Client: What is the target, and where does the binder sit on it?

Consultant: It is aspartate kinase from Pseudoalteromonas, possibly just one domain of the enzyme. The site spans two helical patches and their neighbouring loops. Every structure and outcome here is computed rather than measured, so any of them may be mistaken.

Client: The binder is an antibody Fv, and these are the sequences.

Target: MAGINELSRLLKEISPQLDSTPYVFCTVDKPLLECLTLDPIATFVEHEGLTLVVKQSVADAHELAYSCVMNKITLQVHSSLEAVGLTAAFSNALKEVNVSANVFAGFYHDHIFVPADDASKAISAIQNLAT

Starting design: VH: QVQLQQSGAELVKPGASVKLSCTPSGFSSNEVTIQWVKQRPEQGLEWIGRINISSGSTKYDPKFQGKATITADTSSNTAYLQLSSLTSEDTAVYYCASRERRGSSNILEDYWGQGTTVTVSS VL: DIEMTQSPSSLGVSVGEKVTMSCKSSQNLYDEFFKKNTLAWYQQKPGQSPKLLIYWASTRASGVPDRFTGTGSGTDFTLTISSVKAEDLAVYYCQQRYFGTVTFGAGTKLELK

Structure prediction before any mutation:
Amino acid sequence: MAGINELSRLLKEISPQLDSTPYVFCTVDKPLLECLTLDPIATFVEHEGLTLVVKQSVADAHELAYSCVMNKITLQVHSSLEAVGLTAAFSNALKEVNVSANVFAGFYHDHIFVPADDASKAISAIQNLAT
Amino acid sequence: QVQLQQSGAELVKPGASVKLSCTPSGFSSNEVTIQWVKQRPEQGLEWIGRINISSGSTKYDPKFQGKATITADTSSNTAYLQLSSLTSEDTAVYYCASRERRGSSNILEDYWGQGTTVTVSS
Amino acid sequence: DIEMTQSPSSLGVSVGEKVTMSCKSSQNLYDEFFKKNTLAWYQQKPGQSPKLLIYWASTRASGVPDRFTGTGSGTDFTLTISSVKAEDLAVYYCQQRYFGTVTFGAGTKLELK
Repeated sequence: MAGINELSRLLKEISPQLDSTPYVFCTVDKPLLECLTLDPIATFVEHEGLTLVVKQSVADAHELAYSCVMNKITLQVHSSLEAVGLTAAFSNALKEVNVSANVFAGFYHDHIFVPADDASKAISAIQNLAT
Repeated sequence: QVQLQQSGAELVKPGASVKLSCTPSGFSSNEVTIQWVKQRPEQGLEWIGRINISSGSTKYDPKFQGKATITADTSSNTAYLQLSSLTSEDTAVYYCASRERRGSSNILEDYWGQGTTVTVSS
Repeated sequence: DIEMTQSPSSLGVSVGEKVTMSCKSSQNLYDEFFKKNTLAWYQQKPGQSPKLLIYWASTRASGVPDRFTGTGSGTDFTLTISSVKAEDLAVYYCQQRYFGTVTFGAGTKLELK
């Protein structure tokens, strides 16, 4: 199967990289243009409001609510929005070590936000997929 | 119903330490940030610092560095203020306070505990 | 560090009188995200916890009578009571919350004459 060979290559080259910057997920009832001063690294429009991913220090400075401090893991392998199985593979690896993950499928790379307390465990679990 | 339950009055000797507690209840979310405020008898309000109970993130007024330690226990949903090396200048009422934004983030609710009196006497 | 200066320190008034009090900050308190000044006014009566009157410099908190008005921007702020009632006798504190720090002013005591 072509998809199986592509997945094997992606897992071999997965190469997760940790960004230990403390990020948080917030929601605001404001249009995106008004939120640019917060320097969000990600946004997502939802019915209930605009999801923002910002530095913890920014959220604290503006008294924005959040529950969990996250670190970002970037998969250095280039992703495809149509690739079969990659998301299932790393999500299952994180499930096996009981790590909550929030996946962001970027144009070039997949990014995974995990609780900061779980970052080391998460990196190890994903690295093991290459072996 | 939102409340901030503070621990009871303390009578302590100079040089000792004391640990005060503040337990929020009835908040709509788990993301409660507790502010600690000092008021000496017939004096103004002084901000000591704050803690986000869920994350443990703190910030202090520089004047209270070395005097105050703010902590939290997520399992009991309780914030603590520890005061060390007590002197007569530490005799005060200590308040905890928190704000909660409701609705579209334009309506702000402000909650205060009743205060804890600490008396430092020789 | 942001310093907050209130004046006057005390003020004698009669019931029905209009009063104003001043709060000045050592730096601009404008939050660009909320497009509001991070300045609040608190009222404290003897033996009670402080009560929020005004936030964002001019927004009344829930249940605050409309005789209380906050004005000002940047570094200069004013609290006005349009017609003082006996129940308004208290100490009034301004508070800044700029970028996650908090400073109270020294207070203005409102006393009945």

How does the starting design meet the target?

Consultant: I use H: and L: for the heavy and light chains, leave target residues unprefixed, and number sequentially along each chain. In the model, L:F33 lies against K30, C35, L38 and H62. That histidine also touches L:F34 and L:F99 and hydrogen-bonds to L:D31, while L:R97 forms a salt bridge with E63. H:E31 rests along the loop from A65 to S67, H:S104 meets D29, and H:S57 and H:R101 hydrogen-bond to D60 and the E63 backbone, respectively. Each step is compared with the baseline, the best design so far.

Client: What does L:R97S in CDR-L3 do?

Consultant: Predicted affinity decreases sharply. Serine is too short to replace the arginine and has no charge to pair with E63, and the variant cannot be placed reliably on the target. Losing the salt bridge is a plausible cause. The starting design remains the baseline.

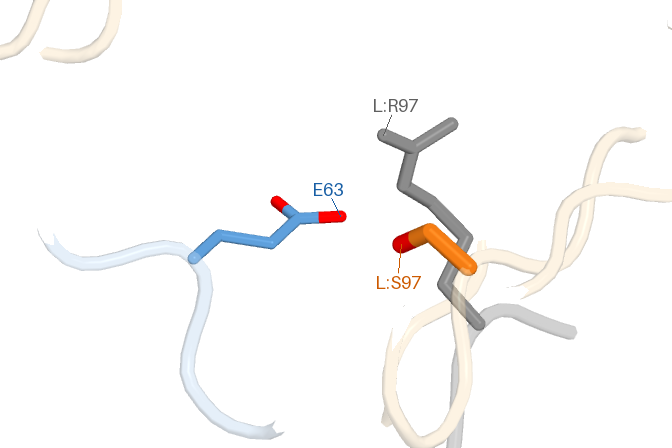
L:R97S is shown with E63, with the old side chain in gray, the new one in orange and the target in blue. In every panel, a dashed line is a polar contact in that particular model; some don't hold up in repeat predictions, and the text doesn't count them.

Client: And L:F99W together with L:G100T, in the same loop?

Consultant: The pair is predicted to be very damaging and is dropped. In the baseline, L:F99 rests on A61 and H62, and L:G100 just grazes D60 and A61. Both mutations add bulk, so crowding is possible, but with no trustworthy pose and two changes at once, neither can be singled out.

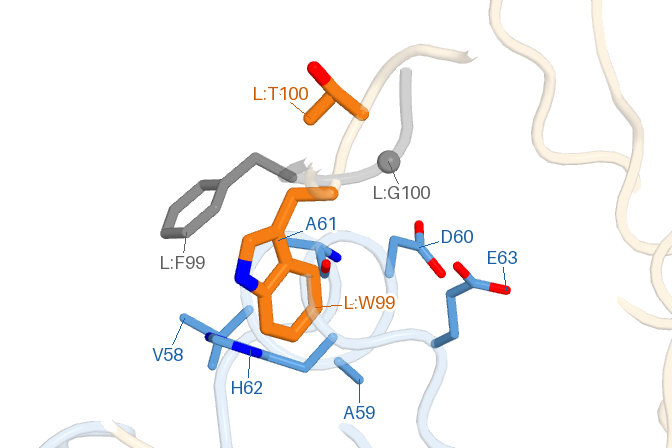
L:F99W and L:G100T are overlaid on the earlier design's pose, beside target residues V58 to E63.

Client: How about L:F34Y in CDR-L1?

Consultant: It is expected to enhance affinity and becomes the baseline. Tyrosine keeps the ring against H62 and adds a hydrogen bond to that residue's backbone, probably the useful contribution of its hydroxyl. The pose also shifts: L:F33 gains contact with L64 and a backbone hydrogen bond to K30, and L:K35 reaches E34. Meanwhile H:E31 leaves Y66 and S67, and the L:R97 salt bridge disappears, so that bridge alone may not explain the serine result.

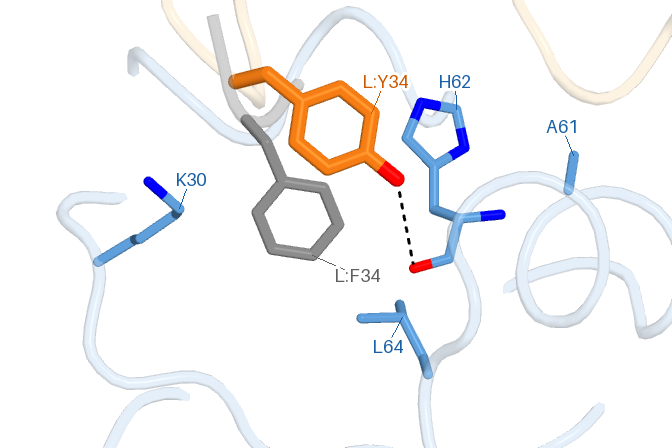
L:F34Y is shown with K30, A61, H62 and L64.

Client: What happens with H:T33I in CDR-H1 plus H:S55A in CDR-H2?

Consultant: Predicted affinity increases, and both are carried forward. The threonine has no consistent contact, whereas isoleucine brushes E63 and L64. Alanine gives up the serine's hydrogen bond to Y66 but still lies against it. The pose moves again, settling H:E31 along A65 to S67, while H:S57 loses its bond to D60 and L:F33 loses a contact with V28 and its backbone bond to K30. More nonpolar surface may suit this target loop, though the credit cannot be divided between the mutations.

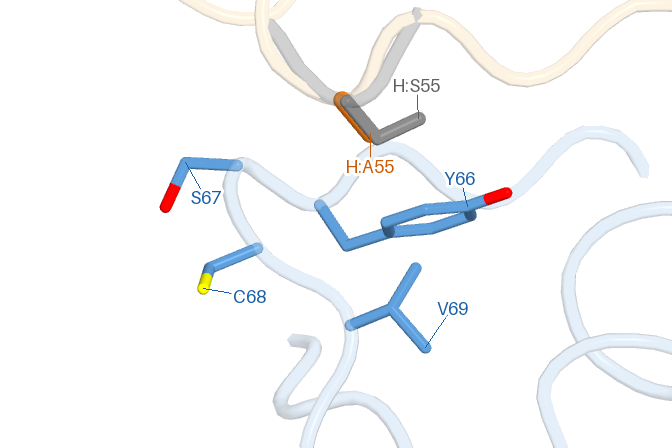
H:S55A is shown near Y66, S67, C68 and V69, with the old binder overlaid on the new pose.

Client: Staying in CDR-H2, what about H:S57R?

Consultant: It is expected to reduce affinity greatly, so serine stays. In this baseline its hydroxyl hydrogen-bonds to Y66, while the arginine variant yields no dependable pose. A long, charged side chain may not fit where a short polar one does, even with the acidic D60 nearby.

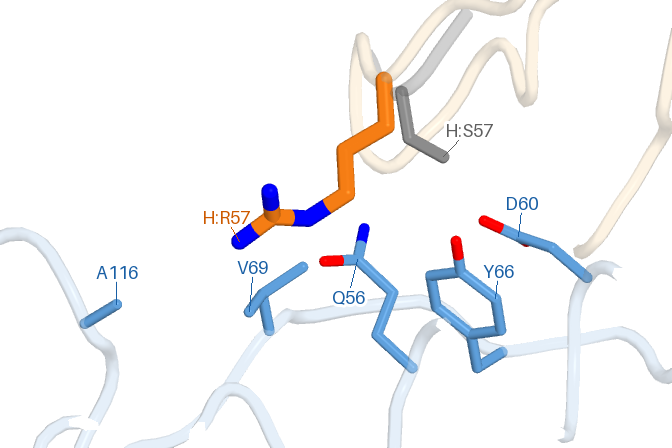
H:S57R is overlaid on the earlier design's pose, with Q56, D60, Y66, V69 and A116.

Client: What does H:S104Q in CDR-H3 do?

Consultant: It is predicted to be tolerated, with essentially no change. Serine and glutamine both merely skim D29, which suggests a peripheral position where extra length finds little to hold. The baseline keeps serine.

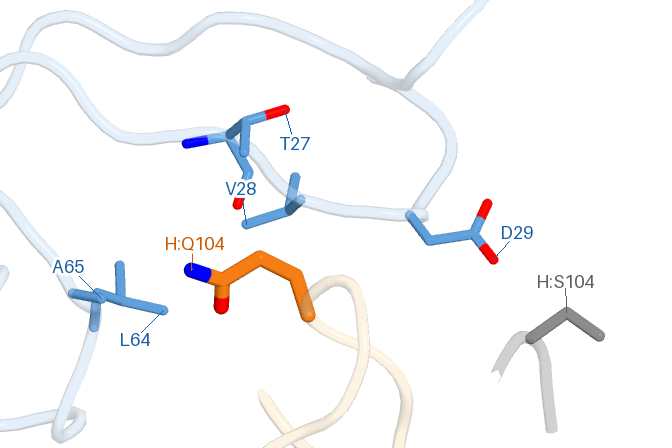
H:S104Q is shown near T27, V28, D29, L64 and A65, with the old binder overlaid on the new pose.

Client: Back in CDR-L1, how does L:Y34L fare?

Consultant: Predicted affinity decreases steeply, and tyrosine is retained. It lies against K30 and H62 and hydrogen-bonds to the H62 backbone, whereas leucine makes no lasting contact. Taken with the phenylalanine comparison, this suggests that hydrophobicity is not enough: the ring supplies reach and a flat surface, and the hydroxyl adds an anchor.

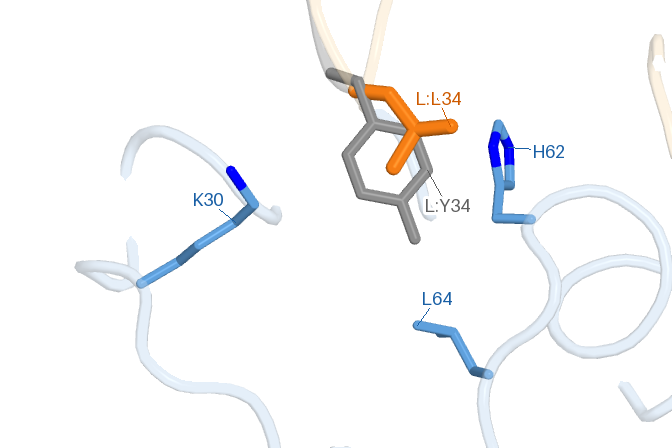
L:Y34L is shown with K30, H62 and L64.

Client: And L:F33Y, next door?

Consultant: This mutation is predicted to be highly damaging and is left out. The phenylalanine nestles among K30, E34, C35, L38 and H62, and with tyrosine the model finds no convincing placement. A hydroxyl in a snug, partly nonpolar hollow may clash, or shed its water without finding a partner. The same substitution can thus have opposite predicted effects at adjacent positions.

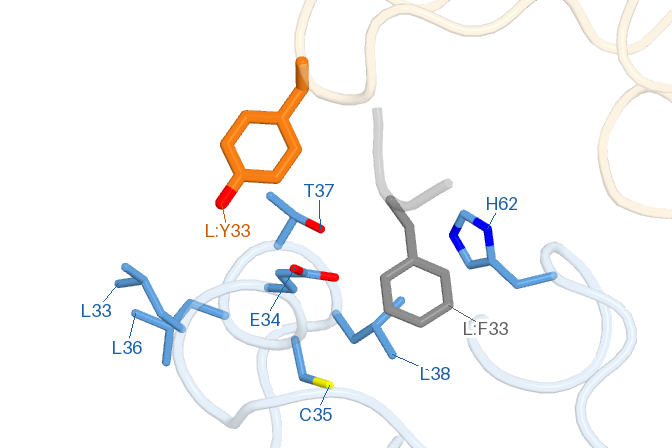
L:F33Y is overlaid on the earlier design's pose, with target residues L33 to L38 and H62.

Client: What about H:A55Y in CDR-H2 combined with L:F99V in CDR-L3?

Consultant: Together they are expected to reduce affinity severely, and neither is kept. The baseline has H:A55 against Y66 and L:F99 against A61 and H62, but the variant's pose is too uncertain to read. One mutation adds a large ring and the other swaps a ring for a branched side chain, and either or both could be responsible.

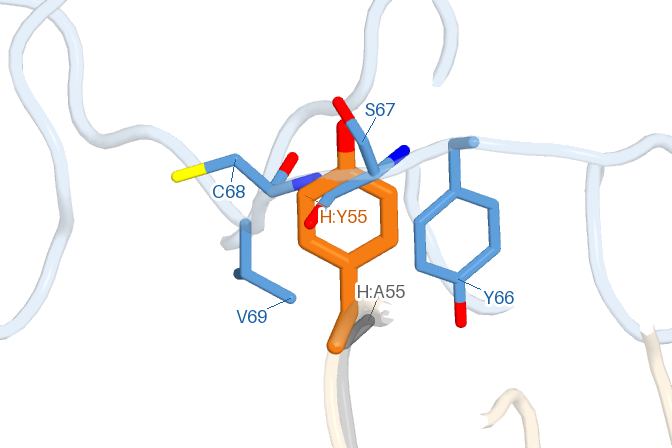
H:A55Y is overlaid on the earlier design's pose, beside Y66, S67, C68 and V69.

Client: And H:A55D on its own?

Consultant: Predicted affinity decreases by a wide margin, so alanine stays. Its methyl group sits against Y66, while aspartate leaves the complex without a credible pose. A larger, charged group is probably hard to accommodate so close to an aromatic residue, especially if it must lose water.

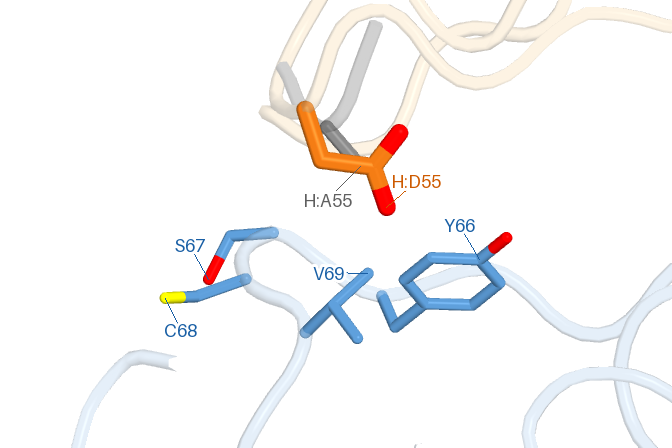
H:A55D is overlaid on the earlier design's pose, beside Y66, S67, C68 and V69.

Client: What does L:F99G do in CDR-L3?

Consultant: It is predicted to be advantageous and joins the baseline. The ring's packing with A61 and H62 gives way to a faint touch on D60 and A61, and L:Y34 loses contact with K30. These contacts do not explain the gain. Glycine may relieve crowding or let the loop adopt a backbone shape that other residues resist. That would fit the tryptophan and valine results, although each came with a second mutation.

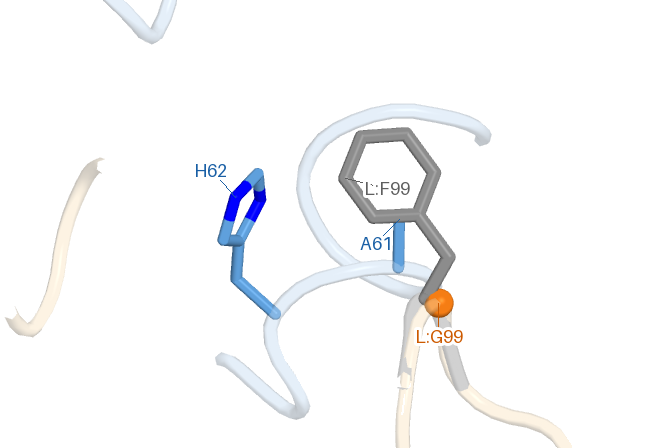
L:F99G is shown with A61 and H62.

Client: How does H:A55Q fare in CDR-H2?

Consultant: It is expected to reduce affinity substantially and is not adopted. Glutamine extends past Y66 to C68 and V69, but neighbouring H:S54 loses its contact with S67. The longer side chain may hold the binder's loop away from the target, so touching more residues need not mean a better fit.

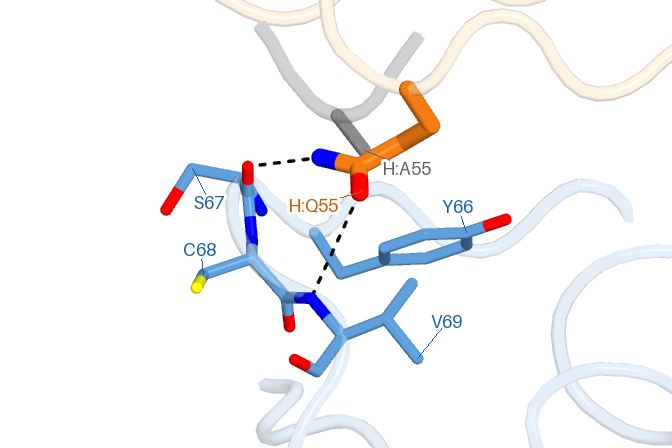
H:A55Q is shown with Y66, S67, C68 and V69.

Client: And H:A55L?

Consultant: Leucine is predicted to be strongly damaging, and the baseline stands. It touches S67 as well as Y66, but H:S54 comes off S67, H:N52 loses its hydrogen bond to the Y66 backbone, and H:S57 loses its bond to Y66. Since charged, polar and nonpolar replacements all fare badly, size is the likeliest common problem.

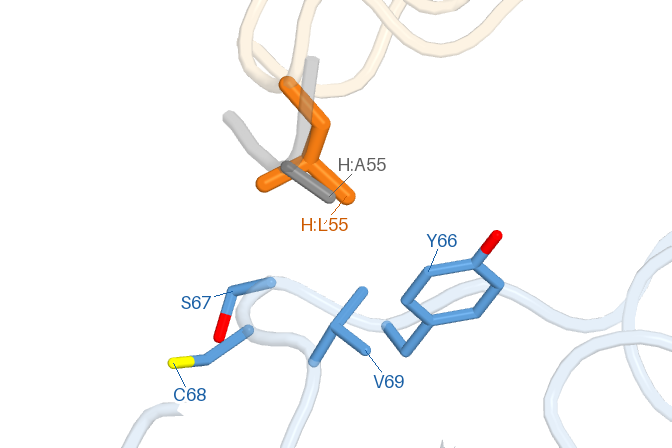
H:A55L is shown with Y66, S67, C68 and V69.

Client: What about L:D31A in CDR-L1?

Consultant: Predicted affinity decreases heavily, so aspartate is kept. In this baseline it only grazes A61 and H62, and alanine has no stable contact. So small a difference does not account for the drop. The aspartate does hydrogen-bond to H62 in the starting design, and it might also help shape the loop carrying L:F33 and L:Y34.

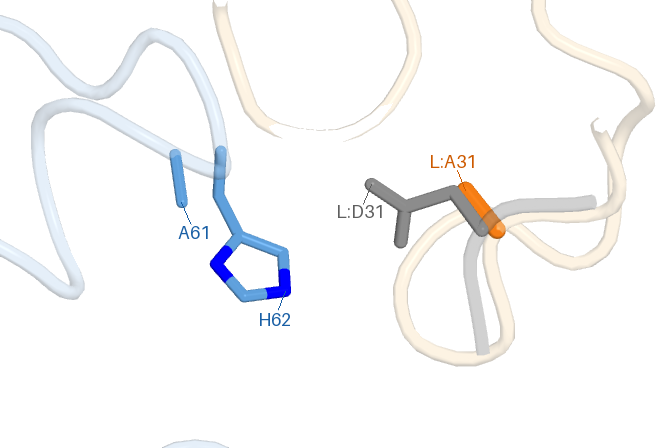
L:D31A is shown with A61 and H62.

Client: What happens with H:N52Q in CDR-H2?

Consultant: It is expected to enhance affinity and enters the baseline. Asparagine hydrogen-bonds to the Y66 backbone. Glutamine keeps that bond, adds one to the L64 backbone and lies along A65 and Y66. Its extra methylene seems to give the amide enough reach to bridge the exposed backbone of this loop. Nearby, H:I33 settles against E63 and A65, and H:R50 forms a salt bridge with D60.

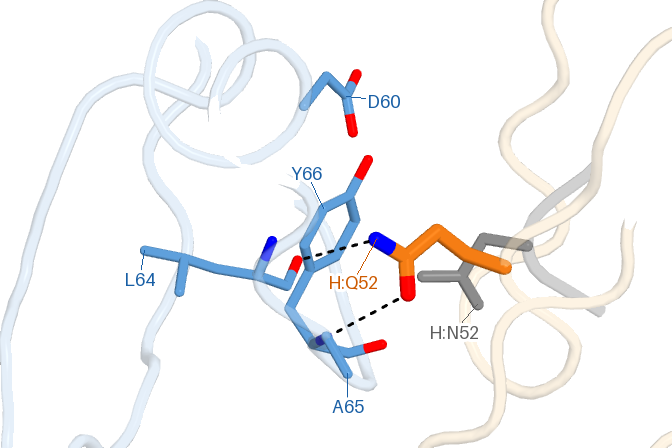
H:N52Q is shown with D60, L64, A65 and Y66.

Client: Which design comes out best overall?

Consultant: The one carrying H:T33I, H:N52Q, H:S55A, L:F34Y and L:F99G. Its predicted affinity is far above that of the start, and its interface is modelled with confidence.

Final design: VH: QVQLQQSGAELVKPGASVKLSCTPSGFSSNEVIIQWVKQRPEQGLEWIGRIQISAGSTKYDPKFQGKATITADTSSNTAYLQLSSLTSEDTAVYYCASRERRGSSNILEDYWGQGTTVTVSS VL: DIEMTQSPSSLGVSVGEKVTMSCKSSQNLYDEFYKKNTLAWYQQKPGQSPKLLIYWASTRASGVPDRFTGTGSGTDFTLTISSVKAEDLAVYYCQQRYGGTVTFGAGTKLELK

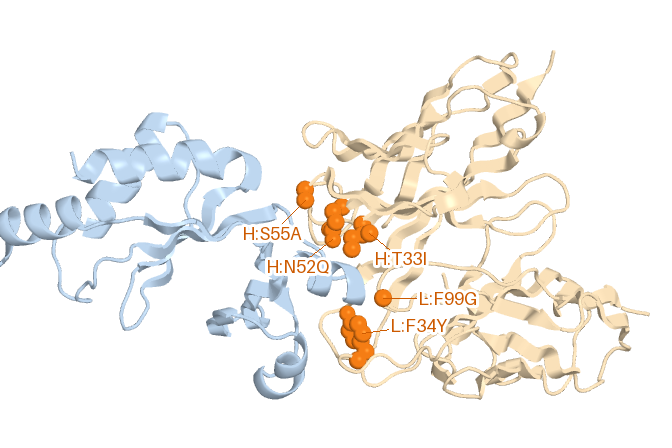
The whole final complex is shown with the target in pale blue, the binder in pale orange and the side chains that differ from the start as orange spheres.

Client: So what does this target want from a binder?

Consultant: Around H62, the predictions favor phenylalanine at L:33, reaching toward C35 and L38, and tyrosine at L:34, bonding to the H62 backbone. They also favor aspartate at L:31, which hydrogen-bonds to H62 in the final model, and glycine at L:99, beside the backbone bond from L:G100 to A61. The acidic E63 and D60 pair with L:R97 and H:R50, though the latter is never varied.

Along the loop from L64 to S67, they favor glutamine at H:52 to engage the backbone, alanine at H:55 for close approach, and serine at H:57 to bond with Q56 and Y66. Isoleucine at H:33 fits too, although its separate contribution is unknown, and H:104 appears to matter little.

The predictions argue against anything bulky or charged at H:55, arginine at H:57, a hydroxyl on the L:33 ring, leucine at L:34, and trimming away the charged side chains at L:31 or L:97.